Client: The target is the SpoIIAA-like protein from Planctomycetia.

Target sequence: MADEIDVTIDEDLVEVHATGKLTRQMYEDHMPRLNEVIDKYGSLRILFFMKDFQGWSADGLWEDIKFESKHGGDISRLAIVGELRWHAGMAEVCNMFTSATVKYFDPGDLEVAREWIAADPK

Starting binder: SLEEEVRRVAREVYEDGTAEGEDVSLRIEEDDDGTRTVTLSRDGEELVRRVSADRPGAVEFFAYLYAMLAAGRLPDPESFLDVLARDQ

Structure prediction before any mutation:
Amino acid sequence: MADEIDVTIDEDLVEVHATGKLTRQMYEDHMPRLNEVIDKYGSLRILFFMKDFQGWSADGLWEDIKFESKHGGDISRLAIVGELRWHAGMAEVCNMFTSATVKYFDPGDLEVAREWIAADPK
Amino acid sequence: SLEEEVRRVAREVYEDGTAEGEDVSLRIEEDDDGTRTVTLSRDGEELVRRVSADRPGAVEFFAYLYAMLAAGRLPDPESFLDVLARDQ
Repeated sequence: MADEIDVTIDEDLVEVHATGKLTRQMYEDHMPRLNEVIDKYGSLRILFFMKDFQGWSADGLWEDIKFESKHGGDISRLAIVGELRWHAGMAEVCNMFTSATVKYFDPGDLEVAREWIAADPK
Repeated sequence: SLEEEVRRVAREVYEDGTAEGEDVSLRIEEDDDGTRTVTLSRDGEELVRRVSADRPGAVEFFAYLYAMLAAGRLPDPESFLDVLARDQ
């Protein structure tokens, strides 16, 4: 299967690497862990790396919209790392669903994004 | 086209408060307190969200989400911008 997701959690920092399409199963597999982070820390920081990202399946999009509607206010920082063609569309989604501080990075800037998301907000 | 579908859905919501599809429906109701209640339904599940009535482009944004869910896949992000930009 070409679609895959890798989720790494360190305290309140969640790093997601996405290849292919995001599916309902991926959300179901990882949502409990994210809920635990939010319960423990009150919020979470997300680095979303679009490694070879092809969007969502229809079921995956529905799960994403539900997650963002419920938890968009629980995200303090969001680093979106991926090709420019995704940045504007992701910005519109973020503007509607989240109050997070959002920053966009080119694919070659993954380490810069990691530094930014790890920086302690004051 | 996706653009035509988004405009059709937005018009139906502006005129009737709702757009109904085979598997997806969208309803936007304006409340007395200056907010809108957006109900997006898919296959018997509902998502309800409140949005400020003065937020520009909300109807078009949710019409776009409706269109993506009905089409069964996410189009390119550039298509999303073209739809929003051409309404002006």

Consultant: Every structure and binding outcome here is a prediction, with no affinity measurement behind it.

Client: The first mutant makes R49→F and L65→Y in the binder. R49, on strand 4, hydrogen-bonds to the backbone of target S69 and M96 and touches F97. L65, on helix 2, meets target I65 and F97.

Consultant: The modelled interaction gets stronger, so both substitutions are kept. F49 lies against target I65, S69 and F97, while Y65 retains leucine's partners. Aromatic rings probably suit this largely hydrophobic patch, though neither can be credited alone.

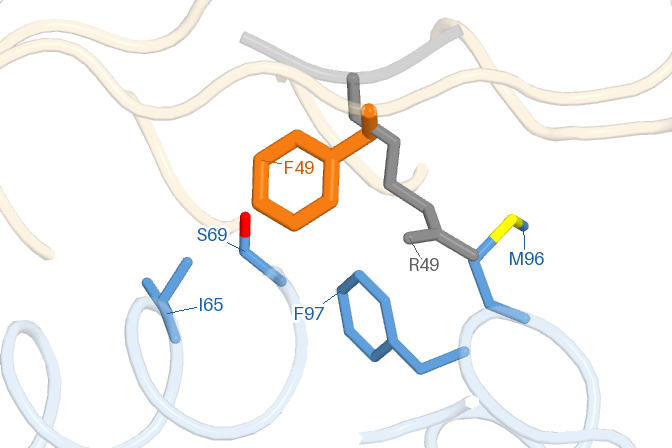
R49→F beside target I65, S69, M96 and F97, with the old side chain gray, the new orange and the target blue. Dashes in these pictures mark polar contacts in a single prediction; the discussion ignores those that don't recur across predictions.

Client: Next come R42→P, A58→D and L69→M. R42, on strand 3, forms a salt bridge with target D59 and touches W62. On helix 2, A58 grazes target M96, and L69 meets target L61 and W62.

Consultant: This falls far behind in the prediction, with no reliable placement on the target. Proline may disrupt the strand, and aspartate may sit poorly beside methionine.

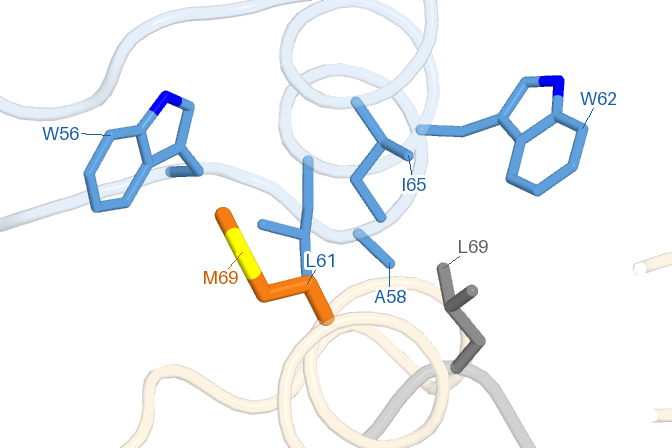
L69→M, overlaid on the earlier pose, with target L61, W62 and I65.

Client: What about G72→D, L74→D and P75→L, all in one loop? G72 skims target A58, L74 touches target W56, and P75 has no lasting partner.

Consultant: It comes out ahead in the prediction, and all three carry forward. D74 forms a salt bridge with target K21 and a hydrogen bond to the backbone of A58. L75 rests on target W56 and bonds with it backbone to backbone, perhaps using the amide hydrogen proline lacks. These gains plausibly outweigh putting D72 near the target's similarly charged D59.

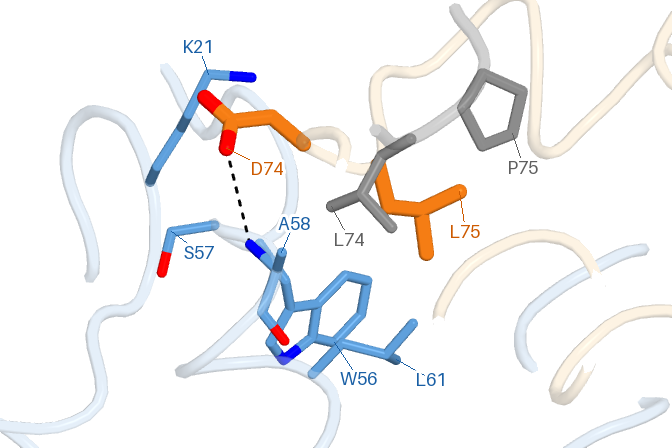
L74→D and P75→L, old binder overlaid on the new pose, with target K21, W56 and A58.

Client: And D72→K with F80→M? D72 sits near target D59, while F80, on helix 3, covers target W86, G89, M90 and V93.

Consultant: The modelled interaction is essentially unchanged, so neither is adopted. K72 removes the like-charge pairing, but M80 reaches only target G89 and V93. The effects may cancel, or both may be minor.

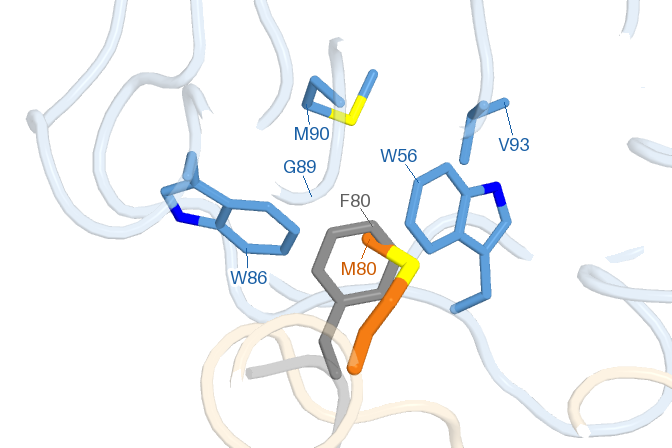
F80→M with target W86, G89, M90 and V93.

Client: Consider R42→V, E45→M and F49→Y. R42 pairs with target D59; E45, on strand 4, bonds to target W62 and K66; F49 meets target I65, S69 and F97.

Consultant: The prediction puts it far behind, without a trustworthy pose. Removing two salt bridges together could be responsible, but there are no contacts to check.

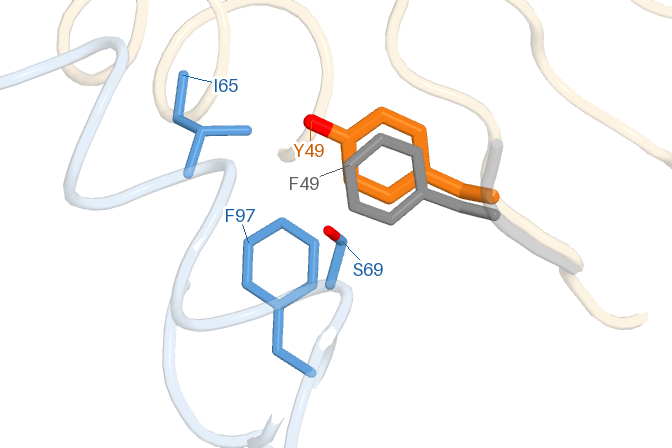
F49→Y, overlaid on the earlier pose, with target I65, S69 and F97.

Client: What if R42→V accompanies L40→Y? Both old residues touch target W62 from strand 3, and L40 also reaches target I65.

Consultant: The modelled interaction gets much weaker. V42 keeps target W62 but loses D59, and Y40 finds no stable partner. Tyrosine may fit poorly where leucine sat.

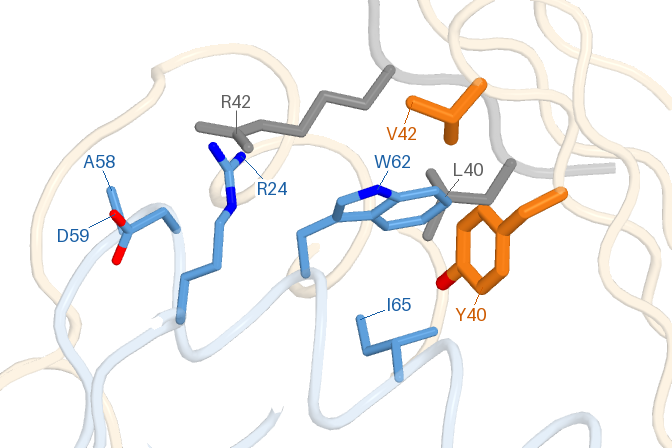
R42→V and L40→Y with target D59, W62 and I65.

Client: Then take F62→E, R73→A and D74→V. F62, on helix 2, contacts target M96 and F97; R73 brushes target A58; D74 bonds to target K21 and A58.

Consultant: This lands far behind in the prediction, with no dependable binding arrangement. Likely costs are a charge facing hydrophobic residues and the loss of aspartate's polar bonds.

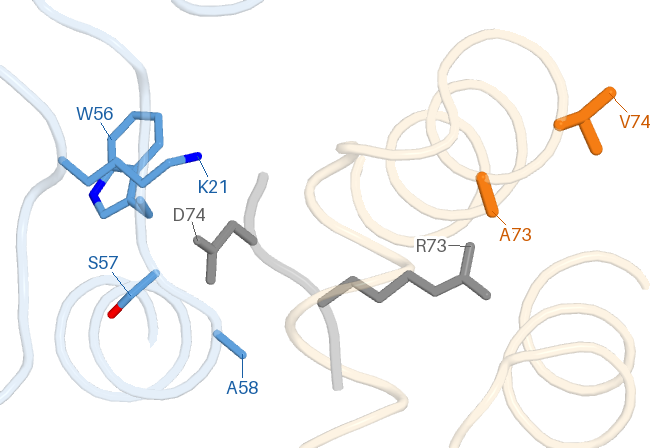
D74→V and R73→A, overlaid on the earlier pose, with target K21, S57 and A58.

Client: How about E45→D, F49→Y and Y65→Q? E45 bonds to target W62 and K66, and both rings touch target I65 and F97.

Consultant: Here the modelled interaction weakens greatly. D45, apparently too short, loses both bonds. Y49 gives up target I65, and Q65 gives up target F97, suggesting that added polarity serves this patch badly.

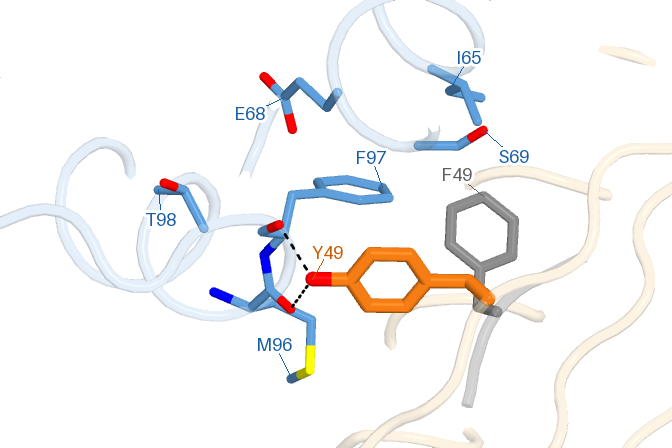
F49→Y with target I65, S69 and F97.

Client: Another combines R55→A, F61→R and F80→Y. Loop residue R55 meets target N95 and M96; F61, on helix 2, spans target E92, V93, M96 and F97; F80 covers target W86 and its neighbours.

Consultant: It comes out behind in the prediction. A55 loses contact, and Y80 shifts to target W56 and M90. R61 gains a salt bridge with target E92 but leaves V93 and F97, probably a poor trade.

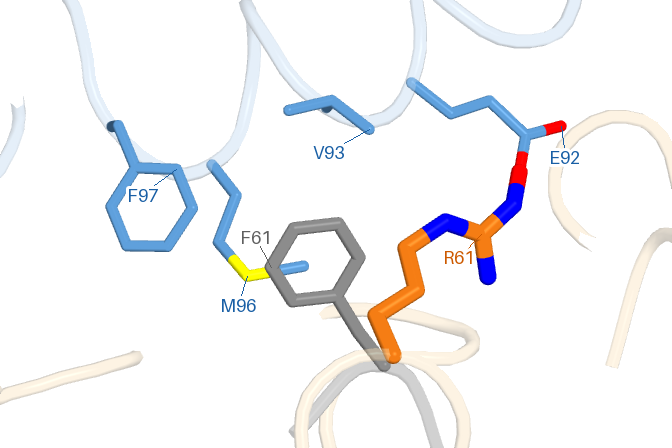
F61→R with target E92, V93, M96 and F97.

Client: What of G57→A and R73→M? G57, on helix 2, has no consistent contact, and R73 only brushes target A58.

Consultant: The modelled interaction strengthens, and both join the best design so far. A57 just reaches target M96, and M73 still skims target A58, which explains little. Alanine may steady the helix. Nearby, binder V51 and A53 settle against target M96 as R55 lets go.

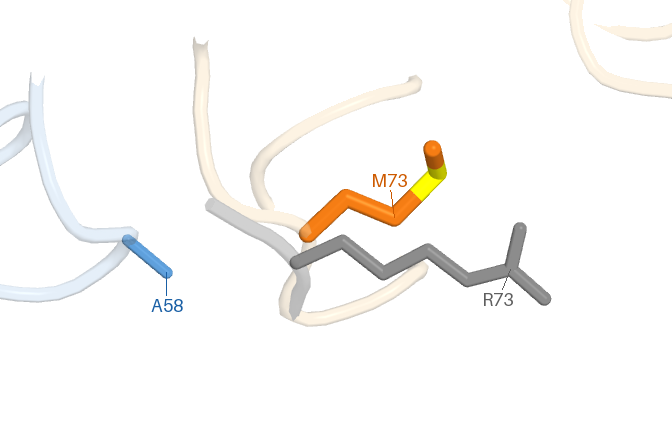
R73→M with target A58.

Client: Now R42→W, F61→L and P77→W. R42 meets target D59 and W62, F61 spans the patch around target M96, and P77, on helix 3, touches target Q54, R85 and W86.

Consultant: In the prediction it trails by a wide margin. W42 keeps both partners without the salt bridge, and W77 lies against target G55, W56 and W86. L61 retains only target M96, so the lost ring may matter.

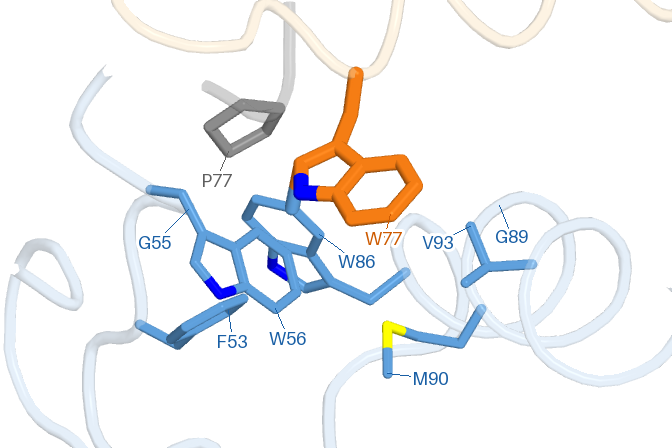
P77→W with target G55, W56 and W86.

Client: And L40→Q, D74→V and P77→K? L40 touches target W62 and I65, D74 bonds to target K21 and A58, and P77 adjoins target R85.

Consultant: The modelled interaction becomes far weaker. Q40 loses target I65, V74 cannot make aspartate's bonds, and K77 brings positive charge near target R85. Each could contribute.

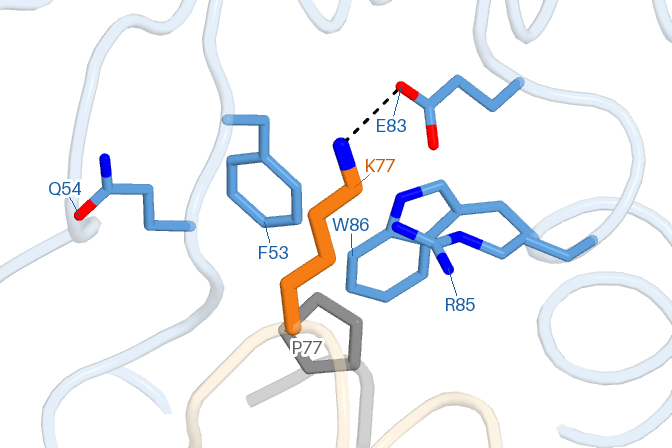
P77→K with target Q54, R85 and W86.

Client: Next are V6→A, R42→H and R50→T. V6, on helix 1, and R50, on strand 4, have no regular target partners. R42 meets target D59 and W62, near the similarly charged R24.

Consultant: This comes out ahead in the prediction, and all three are kept. The pose shifts: H42 rests on target W62, T50 grazes target M96, and A6 makes no contact. The D59 salt bridge therefore looks dispensable. Relieving repulsion from target R24 may help, but valine and tryptophan also remove that charge and appear only in losing mutants, so the cause is uncertain.

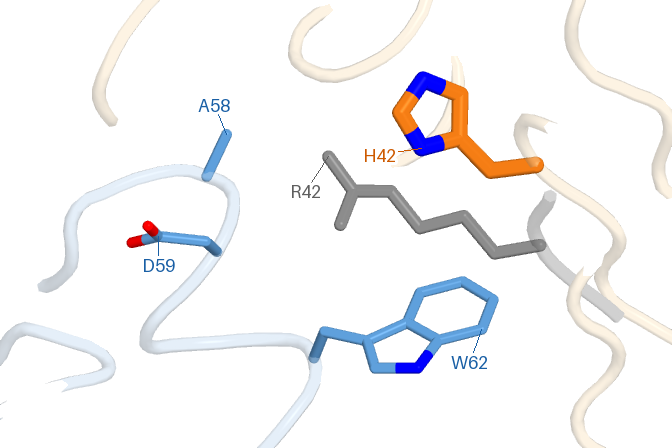
R42→H with target A58, D59 and W62.

Client: What happens with L69→F and L75→H? L69 touches target W62, and L75 lies on target W56, sharing a backbone hydrogen bond.

Consultant: The modelled interaction gets much weaker. The binder repositions, with F69 adding target L61 and I65 while H75 loses its hold. The bulkier ring may displace the loop, or histidine may simply suit W56 less well.

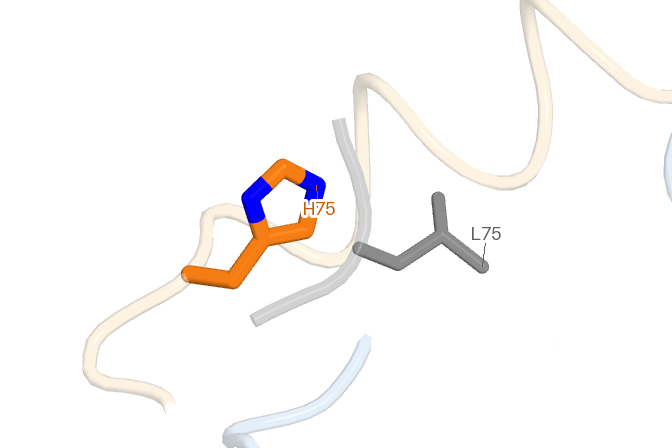
L75→H, with the old binder overlaid on the new pose.

Client: And L40→F with R55→L? L40 touches target W62, while R55 again meets target N95 and M96.

Consultant: The prediction leaves it far behind. F40 adds target I65, but L55 loses contact, and binder F61 parts from target L61 and I65. The larger residue at 40 may crowd out its neighbours.

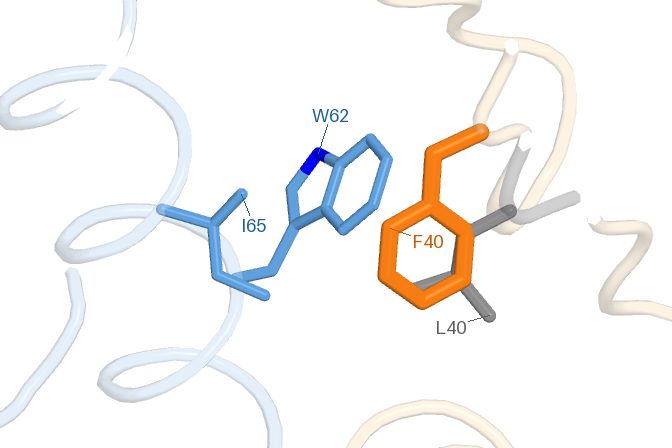
L40→F with target W62 and I65.

Client: Consider E46→D, D74→P and P77→R. E46, on strand 4, skims target W62; D74 touches target K21 and S57 and bonds to A58; P77 meets target Q54 and W86.

Consultant: The modelled interaction weakens sharply. In a shifted pose, D46 makes no contact, and R77 swaps proline's partners for a bond to the backbone of target F53. P74 keeps target K21 and S57 but loses the A58 bond, which may help position the loop.

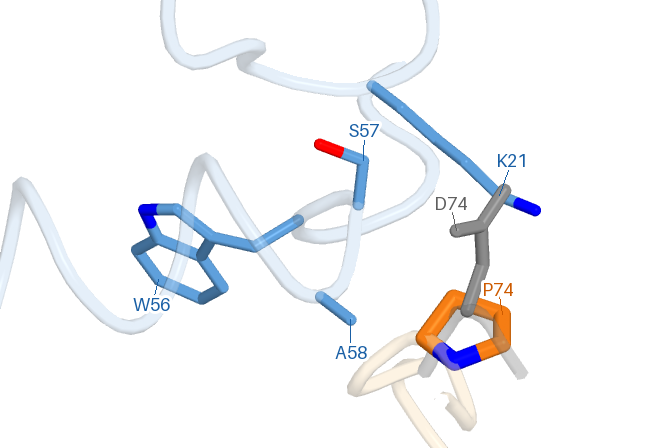
D74→P with target K21, S57 and A58.

Client: How do L47→Q and F80→W fare? L47, on strand 4, lies against target W62, I65 and K66, and F80 against target W86.

Consultant: They come out far behind in the prediction. Q47 bonds to the backbone of target W62 and K66 but leaves I65, while W80 adds target G89 and V93. Those gains may not repay losing leucine's hydrophobic contact and binder D74's bond to target A58.

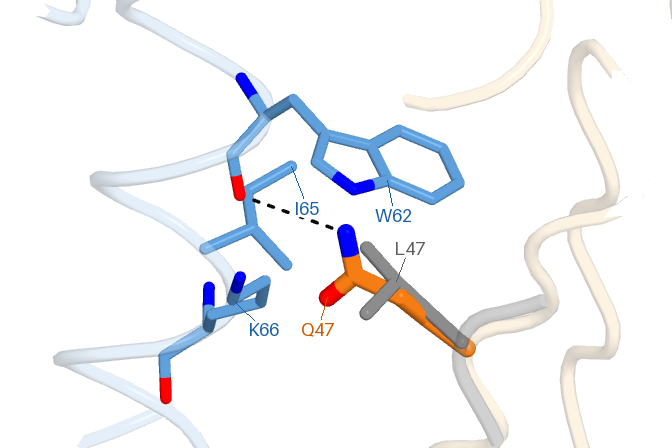
L47→Q with target W62, I65 and K66.

Client: Which design is best overall, and what does this target want?

Consultant: The mutant that adds V6→A, R42→H and R50→T is best, far ahead of the start in the prediction. It also carries R49→F, G57→A, L65→Y, G72→D, R73→M, L74→D and P75→L.

Final binder: SLEEEARRVAREVYEDGTAEGEDVSLRIEEDDDGTRTVTLSHDGEELVFTVSADRPAAVEFFAYYYAMLAADMDLDPESFLDVLARDQ

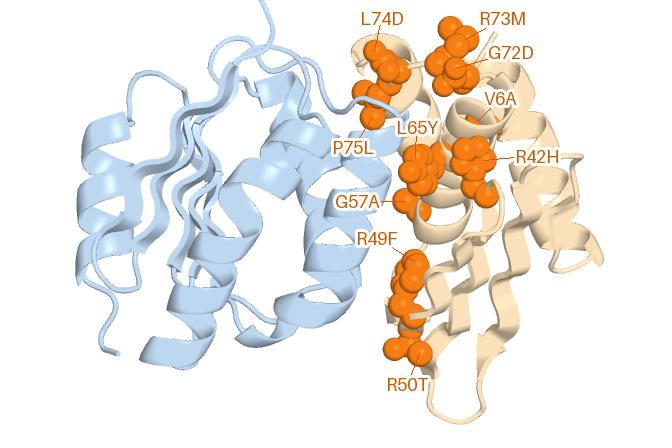
The final complex, with the target pale blue, the binder pale orange and changed side chains as orange spheres.

Consultant: The predictions favor aromatic binder residues F49, F61, F62 and Y65 over the hydrophobic surface formed by target L61, I65, V93, M96 and F97. Around target W62, they favor leucines at binder positions 40, 47 and 69, histidine at 42 and a hydrogen-bonding glutamate at 45. In the loop, binder D74 supplies a polar link to target A58, and L75 offers a backbone bond and a nonpolar side chain to target W56. Binder P77 and F80 cover target W86.

The predictions argue against charges at binder positions 61 and 62, extra bulk at 40 and 77, and nonpolar replacements for D74. Since substitutions always come in groups, these preferences remain inferences.